Editing a nanobody against bacterial ferredoxin

The target was a bacterial ferredoxin, a small iron-sulfur protein that carries electrons.

Target sequence: MAWVITHLCRDCVDMSCIEVCPVDCIYGYTGDDAATFPNQLYIDPEECINCGVCEPECPWEAIFEDEQVPEVFHEAVALNAKITEAKDHFEVPDKIDRPRPSSEEVASNKTKWGYTG

Starting nanobody: QVQLVESGGGLVQPGGSLRLSCAASGFIFSNKYMTWVRQAPGKGPEWIATIDLEGNTDYADSTKGRFTISRDNAKNTLYLQMTSLKPEDTALYYCARGLDRERLFKREKYRGPGTQVTVSS

Co-folded model of the target and the binder:
């Protein structure tokens, strides 16, 4: 059981979730294969303690418990798990403070990915 | 900026005791699991103990019963009380942020520079 960062994080990358993770299992990709690992954050499911404190911190609402991941994002479960095979290319990133998105920006991002929730 | 600074190491005779401290700053200490890791000369890093947000602890078999990890969230300080020290405990002891069991020294910026413990008669 773990939490999963979905497509809603892609190219948004707010990073508020990083500081609250008690085990520091939220990673950014440091390699050069963007086709395999797009610009988003990732939760290592083997390190995740399933505490859920990251979920309310994301203003993009990008974080779901693995069994609650919306169908449109089903590939995100495997994508987050895939980082365990390439951990040398993943690091806990330095947080960059970003403006909080408006509710309109959050809704537009959800529509971009076909998510109605 | 995350900073962790260990202290309390030194030279001690076998059977002796030491208390290590780790002063933390630059993050919300009470929201993080904290870990002690050690590295003996010529060996890989070894996980020693982890303490969670509520004070629950877990220990490596090699140190269980002899070492006690604790934290004082009001002082942003992690401790390792070591007793019944053996020559095999000689190592550089590091304080690390997070659950650093699977991937020892997850990141250098989330560990201190270490404090040397030398157990020798």
């Amino acid at each position: 059981m773990a939490w999963v960062i979905t497509h809603l994080c892609r190219d948004c990358v707010d990073m508020s979730c990083i500081e609250v993770c008690p085990v520091d299992c939220i990673y950014g990709y440091t390699g050069d294969d963007a086709a395999t690992f797009p610009n988003q954050l990732y939760i290592d499911p083997e390190e995740c303690i399933n505490c859920g404190v990251c979920e309310p911190e994301c203003p993009w609402e990008a974080i779901f418990e693995d069994e609650q991941v919306p169908e449109v994002f089903h590939e995100a479960v495997a994508l987050n798990a895939k980082i365990t095979e390439a951990k040398d290319h993943f690091e806990v990133p330095d947080k960059i403070d970003r403006p909080r998105p408006s509710s309109e920006e959050v809704a537009s991002n959800k529509t971009k990915w076909g998510y109605t929730g | 900026q995350v900073q962790l600074v260990e202290s309390g190491g030194g030279l001690v005779q076998p059977g002796g005791s030491l208390r290590l401290s780790c002063a933390a700053s630059g993050f919300i200490f009470s929201n993080k699991y904290m870990t002690w890791v050690r590295q003996a000369p010529g060996k890989g890093p070894e996980w020693i103990a982890t303490i969670d947000l509520e004070g629950n602890t877990d220990y490596a078999d090699s140190t269980k019963g002899r070492f006690t990890i604790s934290r004082d969230n009001a002082k942003n300080t992690l401790y390792l009380q070591m007793t019944s020290l053996k020559p095999e405990d000689t190592a550089l002891y590091y304080c690390a942020r997070g659950l650093d069991r699977e991937r020892l020294f997850k990141r250098e910026k989330y560990r201190g520079p270490g404090t040397q413990v030398t157990v020798s008669s």

The site consisted mostly of loops. Target residues I18 to Y27 ran from a helix into a loop that presented nonpolar P22 and V23 beside acidic D24, while E47, I49 and the stretch from K87 to D94 completed the surface. The nanobody met P22 with CDR1 and CDR2, and its CDR3 reached from V23 and D24 across to D94.

Numbering is sequential along each chain and follows no antibody scheme. All structures and changes in binding described here were computed, not measured. Each variant was built on, and compared with, the best design up to that point, called the working design.

1. The first edit was N31->L in CDR1, where the asparagine only grazed target P22. The variant was predicted to bind better and became the working design. Leucine brushed target E19 and V20 as well as P22. A larger, less polar side chain may have suited this edge of the site, though such light contacts are a thin explanation.

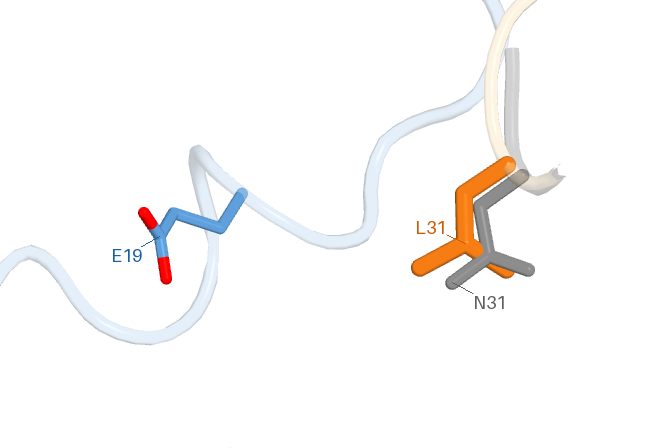
The binder's N31->L edit near target E19, with the old side chain in gray, the new one in orange and the target residue in blue. Here and below, any dashes link polar atoms that lie close in one sampled model; the text follows the consensus of the predictions, so the two can differ.

2. In CDR3, R101->K replaced an arginine that had no steady contact with the target. Predicted affinity was about the same, and the edit was not kept. The lysine found no steady partner either. Binder R107 gained a salt bridge with target E47, without evident net benefit.

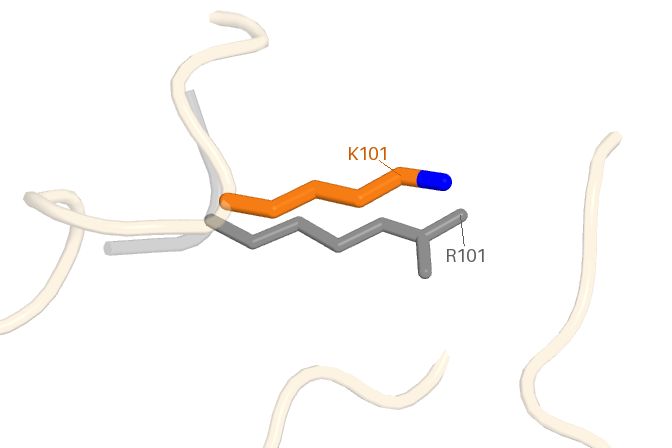
The R101->K edit, with no target residue close enough to draw.

3. Next came D100->S with K109->F. Binder D100 had no lasting target contact, whereas K109 hydrogen-bonded to the backbone of target V92 and formed a salt bridge with D94. The modelled interaction got weaker, and the pair was dropped. The variant could not be placed on the target with confidence. Phenylalanine cannot supply lysine's charge, which is a plausible cause, but the two edits were not separated.

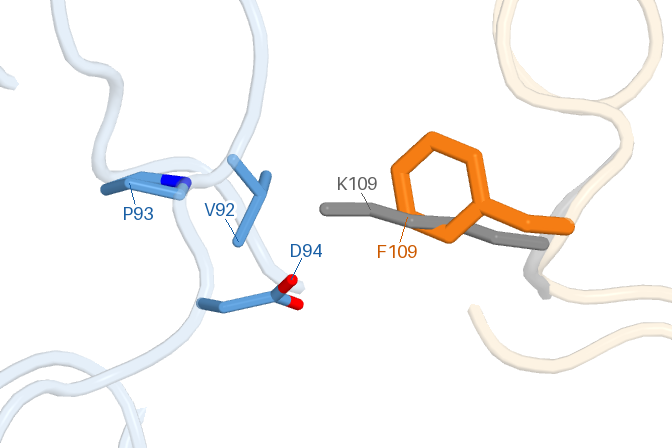
The K109->F edit beside target V92, P93 and D94.

4. L31->F was combined with K109->W. The leucine had lightly touched target E19, V20 and P22, and the lysine had engaged V92 and D94. This variant was predicted to bind far worse and was set aside. It yielded no reliable pose, so the lost salt bridge and the added bulk at either position all remained possible causes.

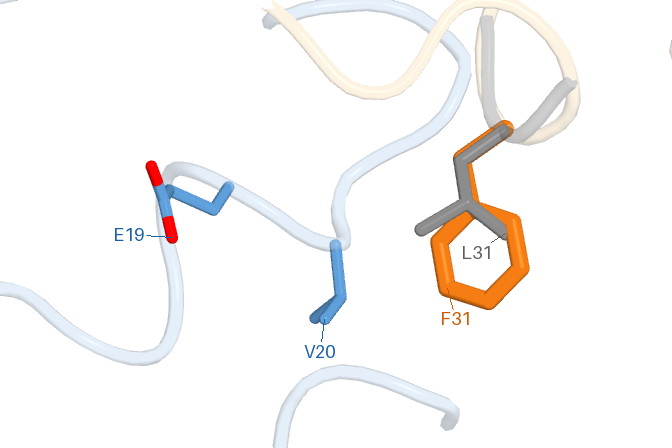
The L31->F edit near target E19 and V20, with the variant laid onto the earlier design's pose.

5. D100->Y and R101->K changed adjacent CDR3 residues, neither of which held a steady target contact. Predicted affinity was much higher, and both edits entered the working design. K101 now hydrogen-bonded to target Y27 and the backbone of V23 and D24, and lay against E47 in a salt bridge. Y100 itself had no steady partner. Binder R107 traded its hydrogen bonds to target D24 and Y27 for a salt bridge with E91; binder Y110 gained a bond to the target's V92 backbone, and K32 lost one to the E19 backbone. Since R101->K alone had made little difference, the edit at 100 probably helped the lysine settle, by reshaping the loop or removing a negative charge near an acidic surface. D100->Y was not tried alone.

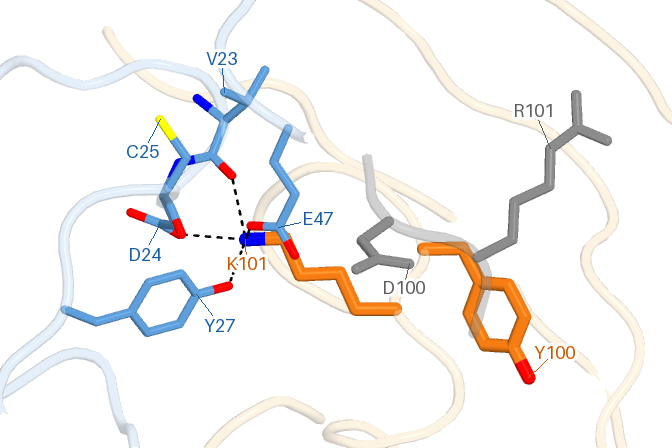
The D100->Y and R101->K edits with target V23, D24, C25, Y27 and E47.

6. L31->Y replaced a leucine that skimmed target residues E19 through P22. The modelled interaction was essentially unchanged, so leucine stayed. Tyrosine rested more fully against E19 and V20, which suggested that extra contact at this edge was worth little.

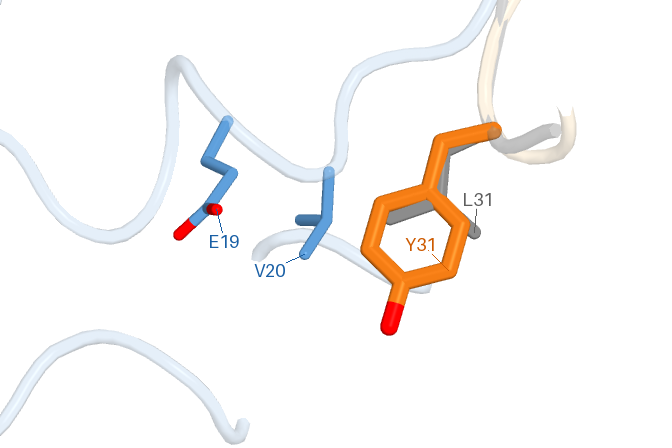
The L31->Y edit beside target E19 and V20.

7. Y33->S and Y110->W were made together. Binder Y33 had lain against target P22, V23 and I49, with a main-chain hydrogen bond to P22, while Y110 had rested on target V92 and bonded to its backbone. The pair was predicted to destabilize the complex greatly and was discarded. No dependable pose emerged. Serine may have left the nonpolar patch uncovered, or tryptophan may have fitted poorly at V92.

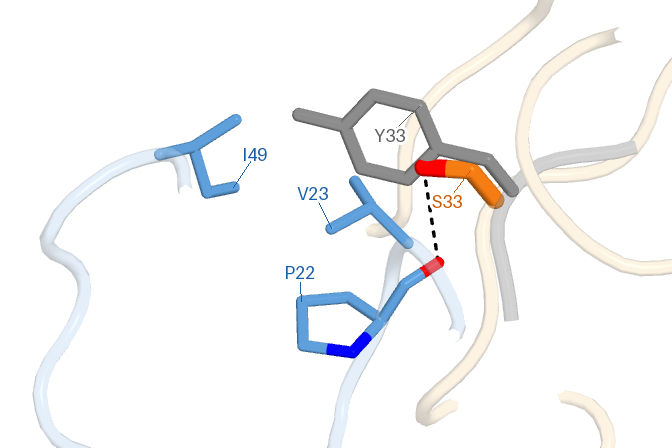
The Y33->S edit with target P22, V23 and I49.

8. K101->Q altered the lysine that linked the target's V23 and D24 backbone, Y27 and E47. Predicted affinity was far lower, and lysine was retained. Glutamine still touched E47 and hydrogen-bonded to it, but the salt bridge and the other hydrogen bonds were gone. A neutral amide apparently could not stand in for an ammonium group among these oxygen atoms.

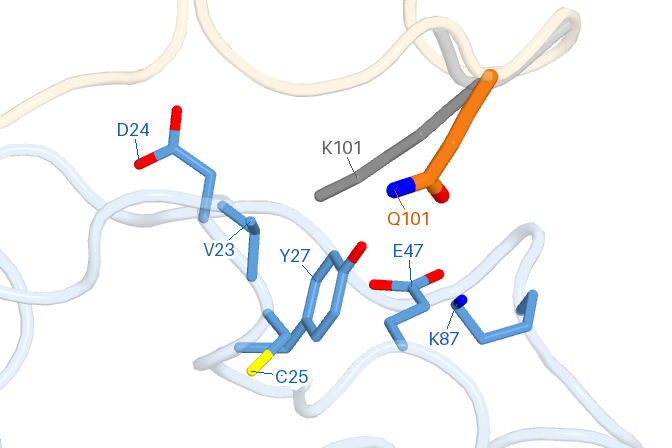
The K101->Q edit with target V23, D24, C25, Y27, E47 and K87.

9. In CDR1, K32->V replaced a lysine that hydrogen-bonded to the backbone of target I18 and C21, lay along P22 and paired with D24. The variant was predicted to bind much worse and was not carried forward. Valine kept only a glancing contact with P22, presumably because it had neither the reach nor the charge for the other partners.

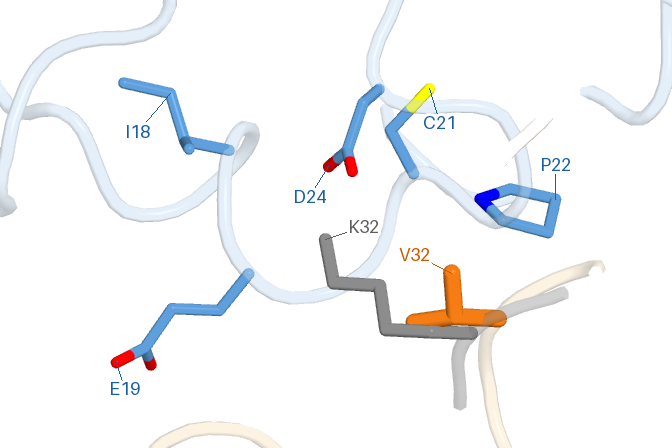
The K32->V edit with target I18, E19, C21, P22 and D24.

10. K101->E reversed the charge of the residue that paired with target E47 and bonded to V23, D24 and Y27. The modelled interaction became much weaker, and the working design stood. Glutamate made only faint contact with E47. A carboxylate cannot donate hydrogen bonds to backbone carbonyls, and the nearby acids probably repelled it.

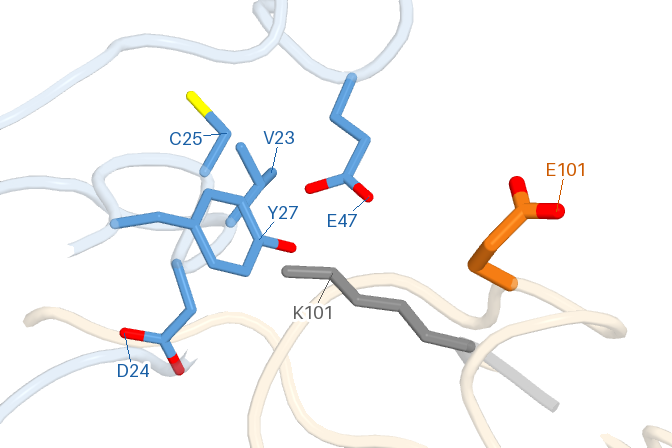
The K101->E edit near target V23, D24, C25, Y27 and E47.

11. K101->L put a hydrocarbon side chain in place of the same lysine, with its salt bridge to target E47 and its hydrogen bonds. This was predicted to destabilize the complex severely, and the edit was dropped. Leucine leaned on E47 without any polar bonds, and binder R107 lost its salt bridge with target E91. Simply occupying the space seemed insufficient.

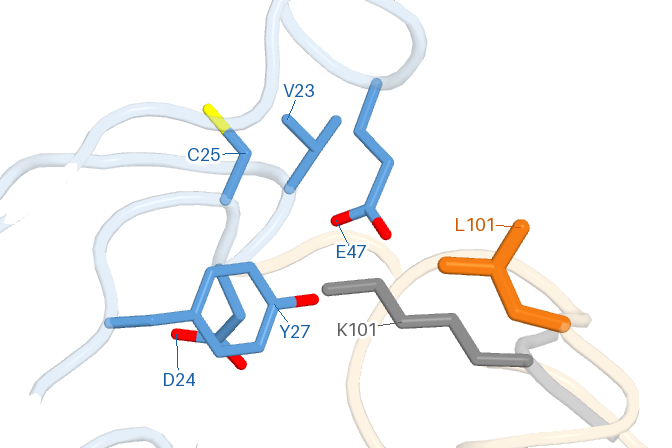
The K101->L edit alongside target V23, D24, C25, Y27 and E47.

12. Y33->F removed the hydroxyl from the tyrosine covering target P22, V23 and I49. Predicted affinity hardly moved, and tyrosine remained. Phenylalanine preserved those contacts and the main-chain hydrogen bond to P22, implying that the ring mattered more than its hydroxyl.

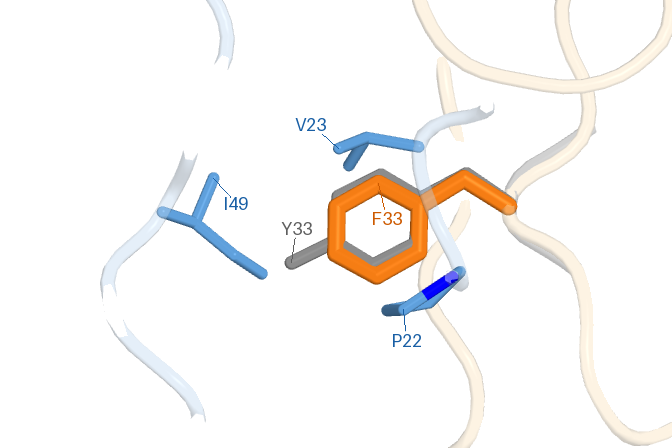
The Y33->F edit against target P22, V23 and I49.

13. R103->L changed a CDR3 arginine that hydrogen-bonded to target Y27 and paired with E47, while also lying against the positively charged K87. The variant was predicted to bind better and became the working design. Leucine had no steady target contact, but binder R107 gained a hydrogen bond to the backbone of target K87 and contact with D88. Relief of charge repulsion, together with these new contacts, may have outweighed the bonds given up.

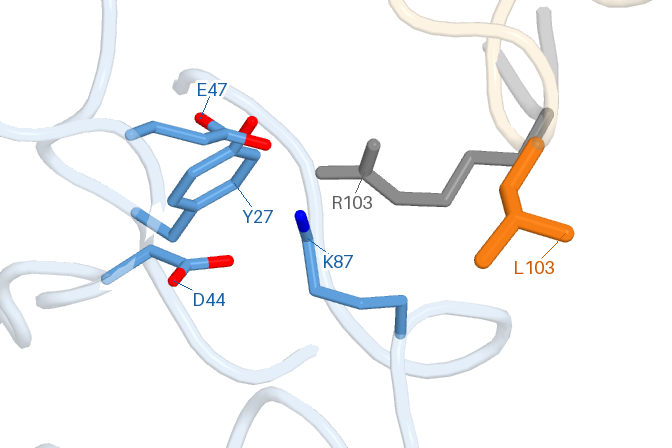
The R103->L edit with target Y27, D44, E47 and K87.

14. G98->K added a long side chain where glycine had just brushed target P22, V23 and D24. Predicted affinity was much lower, so glycine was kept. K98 bonded to target Y27 and the D24 backbone and formed a salt bridge with E47, but binder K101 lost its hydrogen bonds to V23, D24 and Y27. The new lysine appeared to compete for an occupied site, and losing glycine may also have strained the loop.

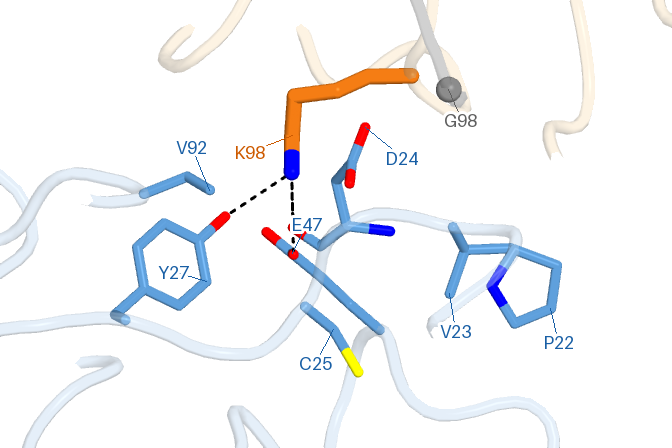
The G98->K edit with target residues including P22, V23, D24, Y27 and E47.

15. L31->Y was paired with Y33->I. The leucine had grazed target E19 through P22, and the tyrosine had covered P22, V23 and I49. The modelled interaction got far weaker, and neither edit was adopted. The pose was too uncertain to read. Because L31->Y alone had been neutral in an earlier working design, suspicion fell on position 33, where branched isoleucine may have been a poor substitute for a flat ring.

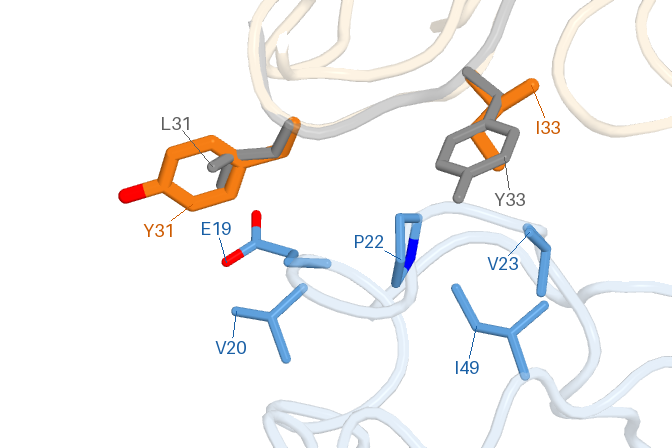
The L31->Y and Y33->I edits with target E19, V20, P22, V23 and I49, with the variant laid onto the earlier design's pose.

16. K32->I replaced the lysine that bonded to the target's I18 and C21 backbone, lay against P22 and D24, and formed a salt bridge with D24. The variant was predicted to bind far worse, and lysine stayed. Isoleucine maintained contact with P22 and D24 but made none of the polar bonds. As with valine, the missing charged tip was the likely cause.

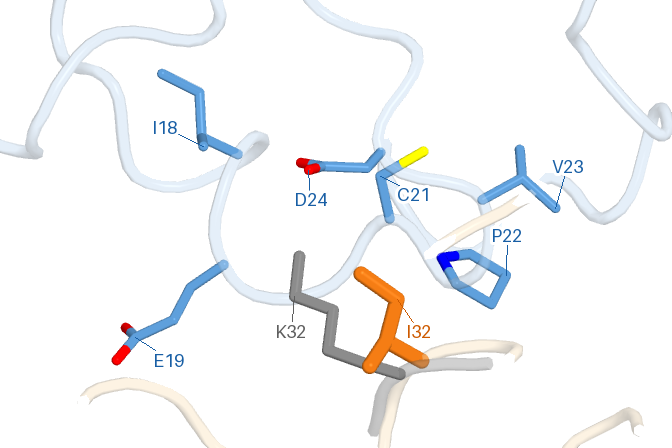
The K32->I edit with target I18, E19, C21, P22, V23 and D24.

The best design overall was variant 13, carrying N31->L, D100->Y, R101->K and R103->L. It was predicted to bind far better than the starting nanobody, and its interface was modelled with confidence.

Final nanobody: QVQLVESGGGLVQPGGSLRLSCAASGFIFSLKYMTWVRQAPGKGPEWIATIDLEGNTDYADSTKGRFTISRDNAKNTLYLQMTSLKPEDTALYYCARGLYKELLFKREKYRGPGTQVTVSS

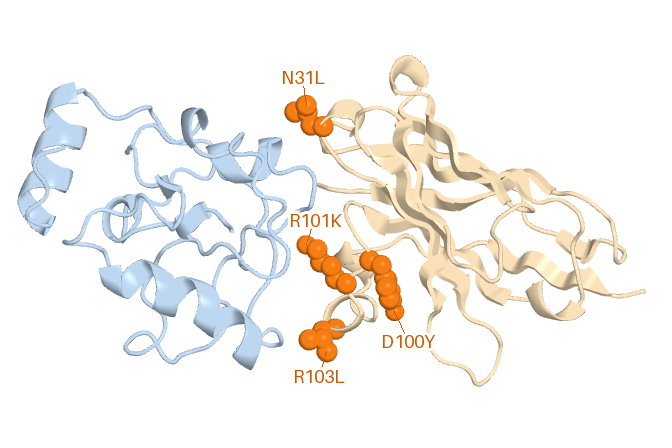
The final complex, with the target in pale blue, the binder in pale orange and the side chains that differ from the start as orange spheres.

Against this target, the predictions favored lysines placed where they could reach both an acid and the backbone: binder K32 at target D24, I18 and C21, and binder K101 at target E47, V23 and D24, with Y27 alongside. They also favored an aromatic ring, tyrosine or phenylalanine, at binder position 33 over target P22, V23 and I49. Lysine at 101 helped only once tyrosine had replaced aspartate at 100. Leucine or tyrosine suited position 31, and leucine was preferred to arginine at 103, near target K87.

Binder L53, R97, L99 and L104 added contacts along target P22 to Y27, while R107, K109 and Y110 held the loop from K87 to V92. None of these was edited alone, so their individual worth remained uncertain. The predictions argued against neutral or acidic replacements at 101, short nonpolar ones at 32 and a competing lysine in place of G98, and, more tentatively, against losing the ring at 33 or putting an aromatic residue at 109.